Tuning a nanobody against a fructose PTS IIA component

The starting design was a 121-residue nanobody, modelled with all three CDR loops and part of its framework against the IIA component of a fructose-subfamily phosphotransferase system (PTS) from Bacillales.

Target sequence: MRITDLLTEDTIILDLKAQTKKEVIEELANVLEKTGKLHDRETFIEAIFAREAQSTTGIGEGIAIPHAKTKAVRTPAVVFGRSKDGIDYDALDGKQSHLFFMIAAPEGANNTHLEALSRLSTLLMDSSFRSKIENALTKQQVIQAIQEGSVKKSMKSHHGLPFEGK

Starting nanobody: QVQLQESGGGLVQAGGSLRLSCAASGTLDIVFFAGWYRQAPGKEREFVAAIIGRDTLRYADSVKGRFTISRDNAKNTVYLQMNSLKPEDTAVYYCAVKILDRGLGQLQTYWGQGTQVTVSS

Co-folded model of the target and the binder:
């Protein structure tokens, strides 16, 4: 599975209007609803908040990866959103979050959910990829950056990383 | 599951140095964040330093130039070298990692138990 099987131009927001953690979760979930990915928007949003309550998905360096596996999802999908001004997302490094990758998966789609998390996490480890996404001018540039970064995923994933498990 | 073991805390005079260690064990996968927090009595826990992503190092302003975060991939251990210690650095120091946990199917944060650092004036 490729990330671009789950993330298309219609699930990209280059200029998020949200100003709070609640608002960005809602704005991203609205994209999933409008594109027919959800059985129930409110139940999906509750699942995202329940997951965030365990520990923030604001992982630092301006990145957040809200994710949930729930019966409220009809079709697996990824939504990308970018906030120029930043949003307080309770990030681990105490800084605002600018780049959001929301992952939605049906309850029975464990392999797809994990693969999306793993592939996105691998891409986001690279500061050059983060810079390309932050500076993208079009939705096509976002998709191209993901495609180009994904070709490199089979190279050693542990370049300079202390805790990659291989 | 992942377990974190901190060590290296203790009592030191102002101006002294300590080196904290955080050894990770268990099934490790992609580690997005490995870092340190501290909590002084009666205060909120605060960020100290982290390795984020492949090689991005970040420090709280209060420790820049005095503390250095590093890692040893062969030992699955992250270190915090603390130099020029001040009484204000007195706190319990906690290690934290955010890692892809395939058993739970999510990015998961794990915390250590904490190690006491006391800096006497």

Residues are numbered sequentially along each chain, without an antibody numbering scheme. CDR1 lay against target I59 and the helix bearing S121 and M125, CDR2 met the loop around E61, and CDR3 reached from R51 and H67 to L117. The framework touched target L92, D93 and the tail around F163. All structures here are computer models, and every binding outcome is a prediction drawn from them.

Each design made one replacement in the running best, initially the starting nanobody, and was compared with it.

1. R58L replaced a CDR2 arginine that formed a salt bridge with target E61 and sat near the like-charged K95. Predicted affinity decreased sharply, and the complex could not be modelled reliably. Leucine cannot pair with a carboxylate, so the lost bridge was a likely cause.

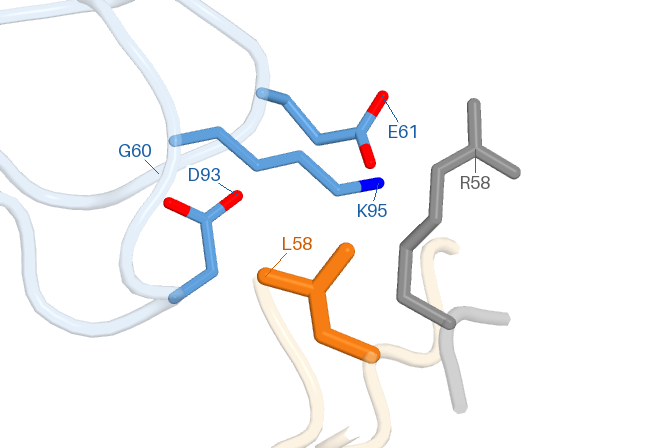
R58L near target E61, D93 and K95, with the old side chain gray, the new one orange and target residues blue. Only one of the repeated predictions is pictured each time, with dashes for its possible hydrogen bonds; a bond that most other predictions lack is treated as absent in the text.

2. F32K put lysine in CDR1, where phenylalanine rested against target I59, S121, L124 and M125. The predicted effect was strongly negative. No dependable binding arrangement emerged, probably because burying a charge in this largely hydrophobic patch is costly.

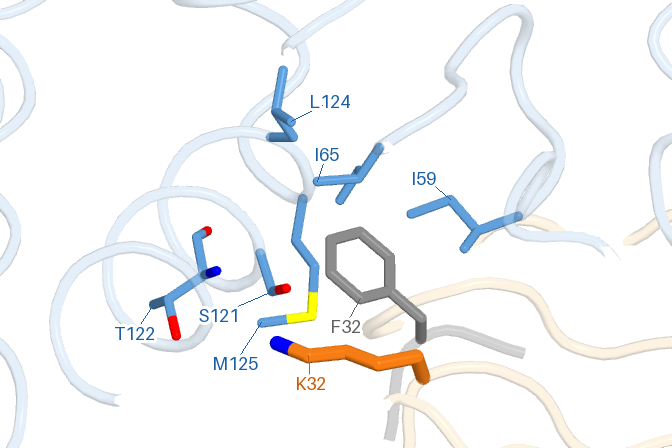
F32K among target I59, I65, S121, L124 and M125.

3. R58I exchanged the arginine paired with target E61 for a branched hydrocarbon. It was predicted to diminish binding. Isoleucine still touched E61 but offered no charge, again implicating the salt bridge. Binder F33 also lost contact with target D93, and binder R102 with target L114.

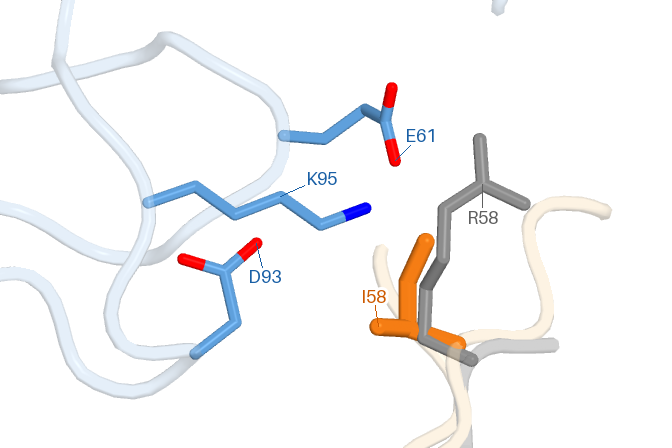
R58I beside target E61, D93 and K95.

4. I30L swapped isomers at a CDR1 position touching target S118, S121 and M125. The replacement was predicted to be harmless but no help, and was not kept. Leucine traded S118 for T122, suggesting that this stretch of helix accommodated either shape.

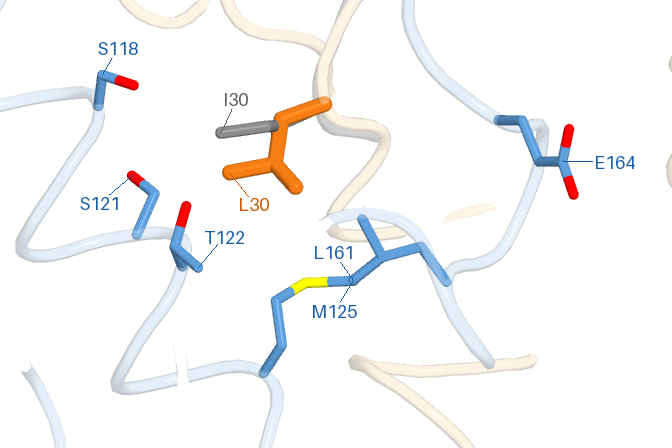
I30L with target S118, S121, T122 and M125.

5. I51T made a CDR2 residue smaller and more polar where it had only grazed target P162. Predicted affinity was essentially unchanged. Threonine made no lasting target contact, and although binder D55 gained a hydrogen bond to target S127, the design was not carried forward.

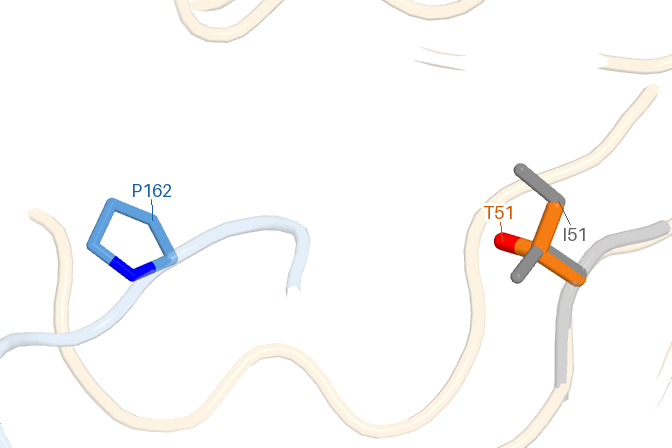
I51T near target P162.

6. G105V added a side chain to a CDR3 glycine whose backbone hydrogen-bonded to target H113. This was predicted to be very harmful. The modelling gave no trustworthy placement for the nanobody. Valine may have crowded the target, or disfavored a backbone turn that glycine adopts easily.

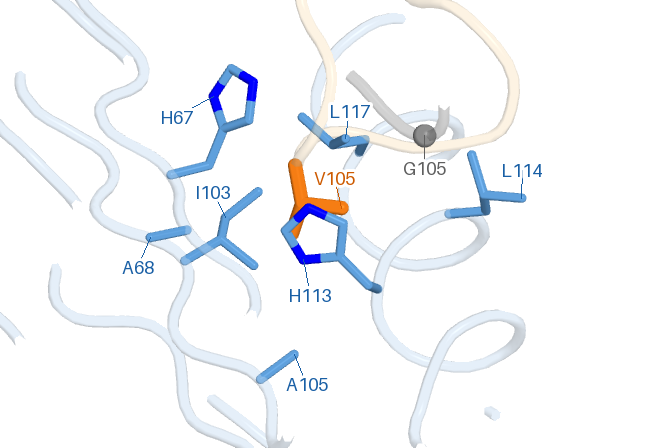
G105V laid onto the earlier design's pose, with target H67, H113, L114 and L117.

7. G53L enlarged a CDR2 glycine that had just brushed target M125. It was predicted to boost binding and became the running best. Leucine reached target E61 and R130, plausibly filling empty space. That seemed to outweigh two lost hydrogen bonds, from binder R54 to the target M125 backbone and from binder T56 to target R130.

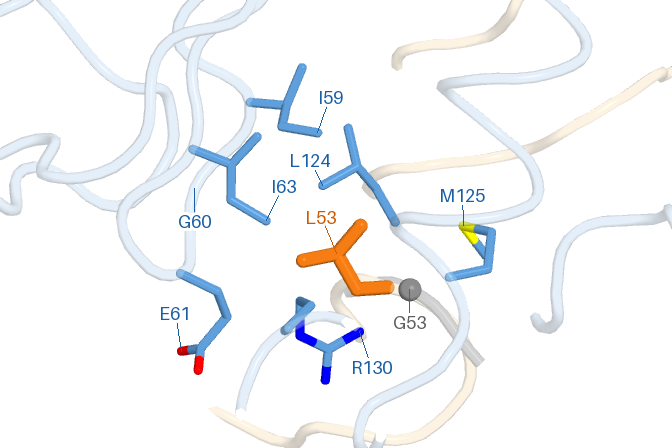
G53L amid target I59, E61, L124, M125 and R130.

8. R58F placed an aromatic ring at the position that bridged to target E61. Predicted affinity fell steeply. The ring lay against target D93 instead, and several framework contacts with the target's tail disappeared. All three uncharged replacements had removed the salt bridge, though the contacts did not explain why isoleucine cost less.

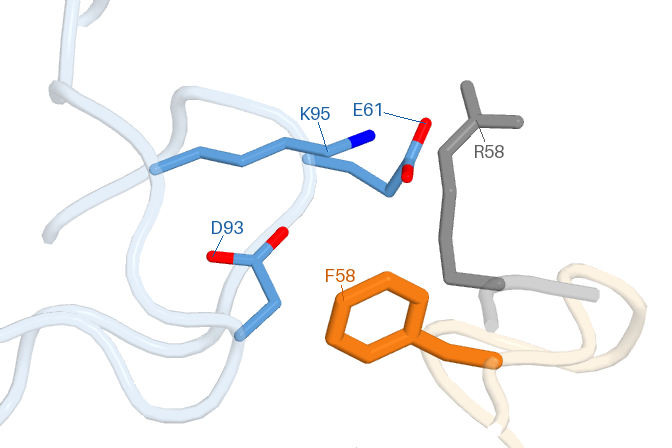
R58F alongside target E61, D93 and K95.

9. D29Y replaced a CDR1 aspartate that skimmed target H159 and G160. The predicted effect was neutral, so the running best stood. Tyrosine found no consistent partner, and binder R102 lost its hydrogen bond to target S118. Extra bulk apparently offered little at this fringe position.

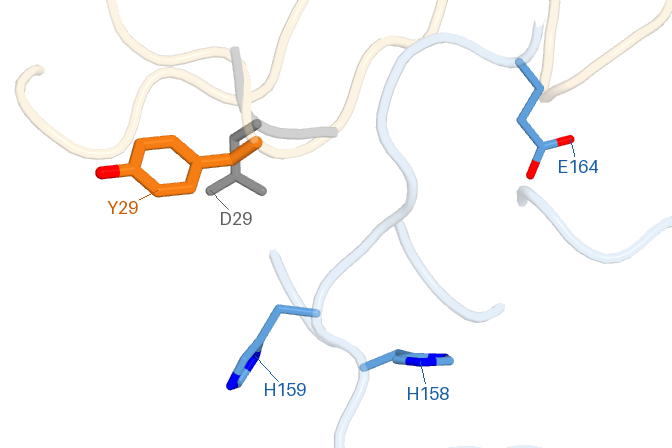
D29Y near target H158, H159 and E164.

10. Q106Y changed a CDR3 glutamine that leaned on target R51 and hydrogen-bonded to both R51 and Q54. The replacement was predicted to be harmful. Tyrosine contacted R51 and H67 but made neither hydrogen bond, suggesting that this polar spot favored a flexible amide over a larger ring.

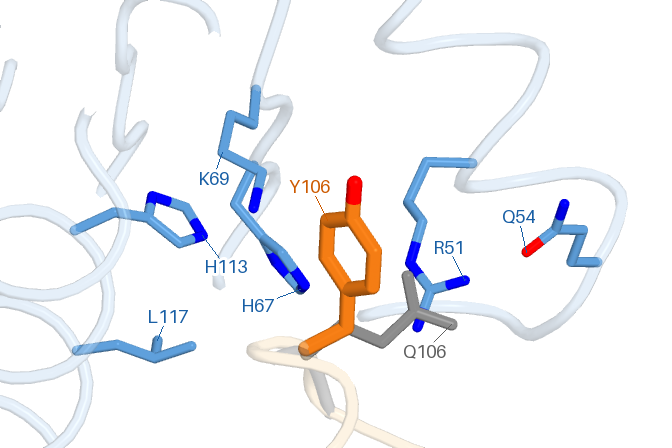
Q106Y with target R51, Q54 and H67.

11. F32L trimmed the CDR1 phenylalanine, which by now touched target I59, I65, S121 and M125. Predicted affinity increased, and this design took over as the running best. Leucine kept all those partners except I65, while binder L53 gained target I59 and L124. Unlike lysine, leucine kept the patch hydrophobic, and its smaller size may have let its neighbor settle in.

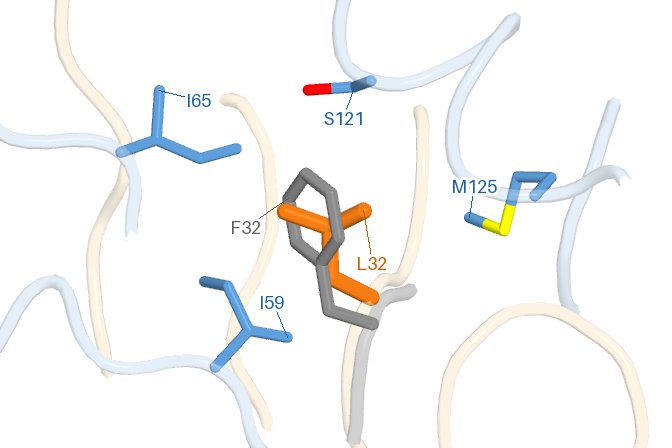
F32L against target I59, I65, S121 and M125.

12. K98M altered a CDR3 lysine that touched target I59 and L92, hydrogen-bonded to the T56 backbone and lay near the positively charged R51. The predicted effect was positive, and M98 joined L32 and L53 in the running best. Methionine gave up the hydrogen bond, kept both hydrophobic partners and added target T57. Its similar reach without a charge probably relieved repulsion from R51 and suited the nonpolar surroundings.

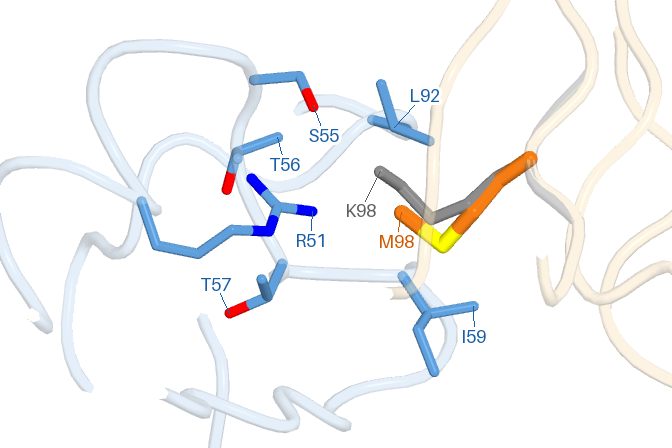
K98M among target R51, T56, T57, I59 and L92.

13. L28S put a small polar residue in place of a CDR1 leucine with no persistent target contact. Predicted binding held level, and the leucine stayed. Serine only brushed target F163, consistent with a position that contributed little.

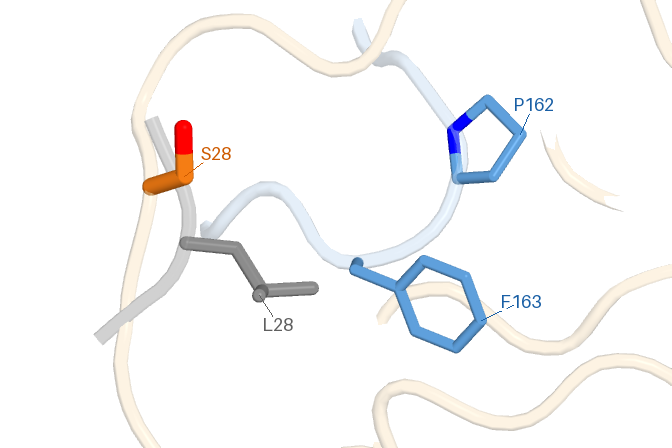
L28S near target P162 and F163.

14. T109S removed a methyl group from a CDR3 threonine in light contact with target S55, T56 and L92. It was predicted to make no real difference and was set aside. Serine still grazed S55 and L92, so the methyl seemed dispensable.

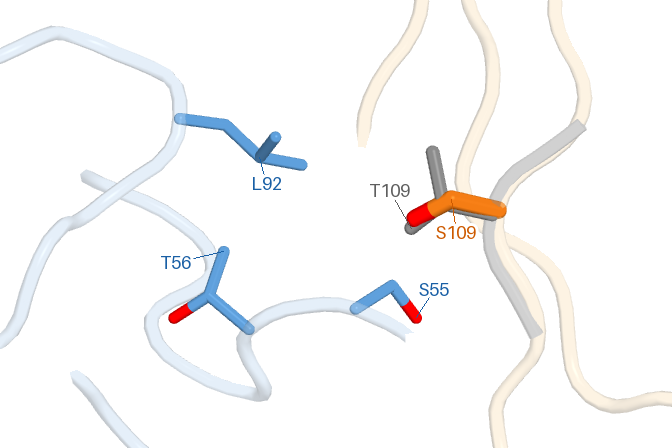
T109S beside target S55, T56 and L92.

15. R54K exchanged one positive residue for another in CDR2, where arginine rested on target M125. The predicted effect was negligible, leaving the running best in place. Lysine made the same contact, presumably through the hydrocarbon stretch both side chains share.

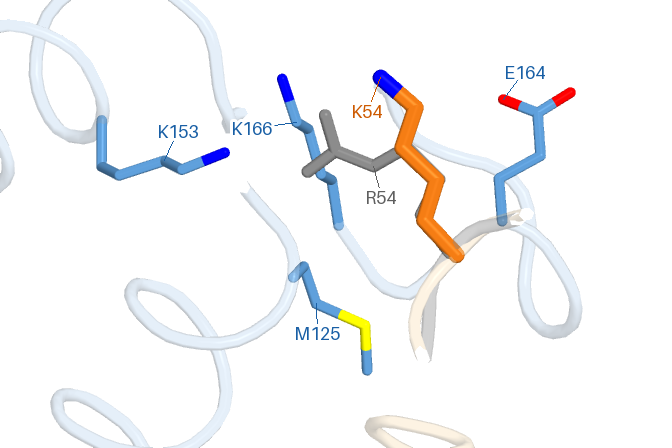
R54K with target M125, K153, E164 and K166.

16. L100I moved the branch point of a CDR3 side chain lying against target L117 and S118. This was predicted to be harmless, without a gain, and was not adopted. Isoleucine kept both contacts, so the precise shape appeared unimportant here.

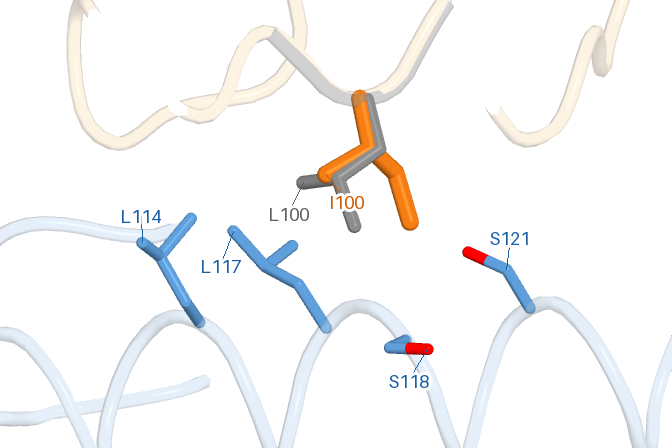
L100I against target L114, L117, S118 and S121.

17. I30G removed the CDR1 side chain that now touched target S118, S121 and G165. Predicted affinity stayed about the same, and isoleucine was retained. Glycine managed only a glancing contact with target M125. Together with I30L, this suggested that the contacts at position 30 contributed little.

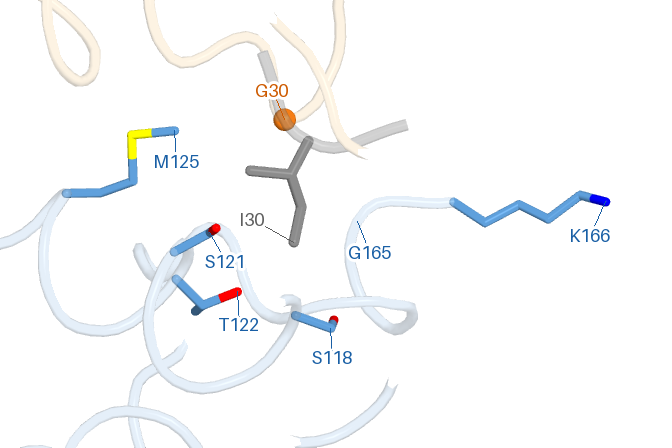
I30G near target S118, S121, M125 and G165.

The best design overall was design 12, carrying F32L/G53L/K98M. It was predicted to bind far better than the start, and its interface was modelled with confidence. In that model, binder L53 lay against target L124, M125 and R130.

Final nanobody: QVQLQESGGGLVQAGGSLRLSCAASGTLDIVLFAGWYRQAPGKEREFVAAIILRDTLRYADSVKGRFTISRDNAKNTVYLQMNSLKPEDTAVYYCAVMILDRGLGQLQTYWGQGTQVTVSS

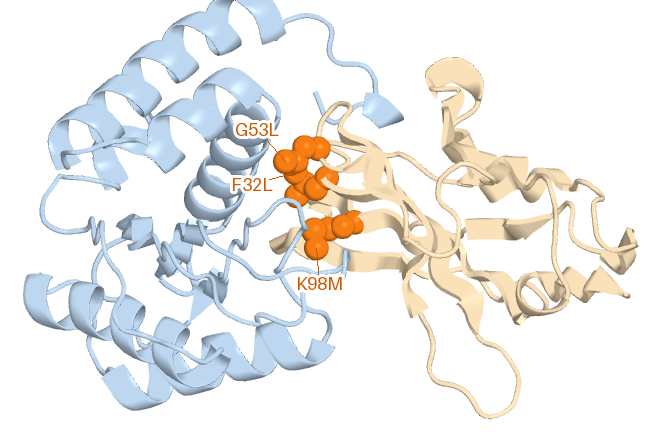
The whole final complex, with the target pale blue, the nanobody pale orange and the side chains that differ from the start as orange spheres.

For this target, the predictions favor uncharged, medium-sized hydrophobic side chains around target I59 and M125: leucine at binder positions 32 and 53, and methionine at 98. Beside that patch they favor specific polar partners, with binder R58 bridging to target E61 and binder Q106 hydrogen-bonding to target Q54. Position 105 looks best left as glycine, although only valine was tried there. Binder L107, against target I65, H67 and L117, and Y37, bonded to the target L92 backbone, also held their places, but neither was varied.

The predictions argue against lysine at binder 32 or 98, hydrophobic replacements at 58, valine at 105 and tyrosine at 106. Binder positions 28, 29, 30, 51, 54, 100 and 109 tolerated the replacements tried, with no clear predicted gain.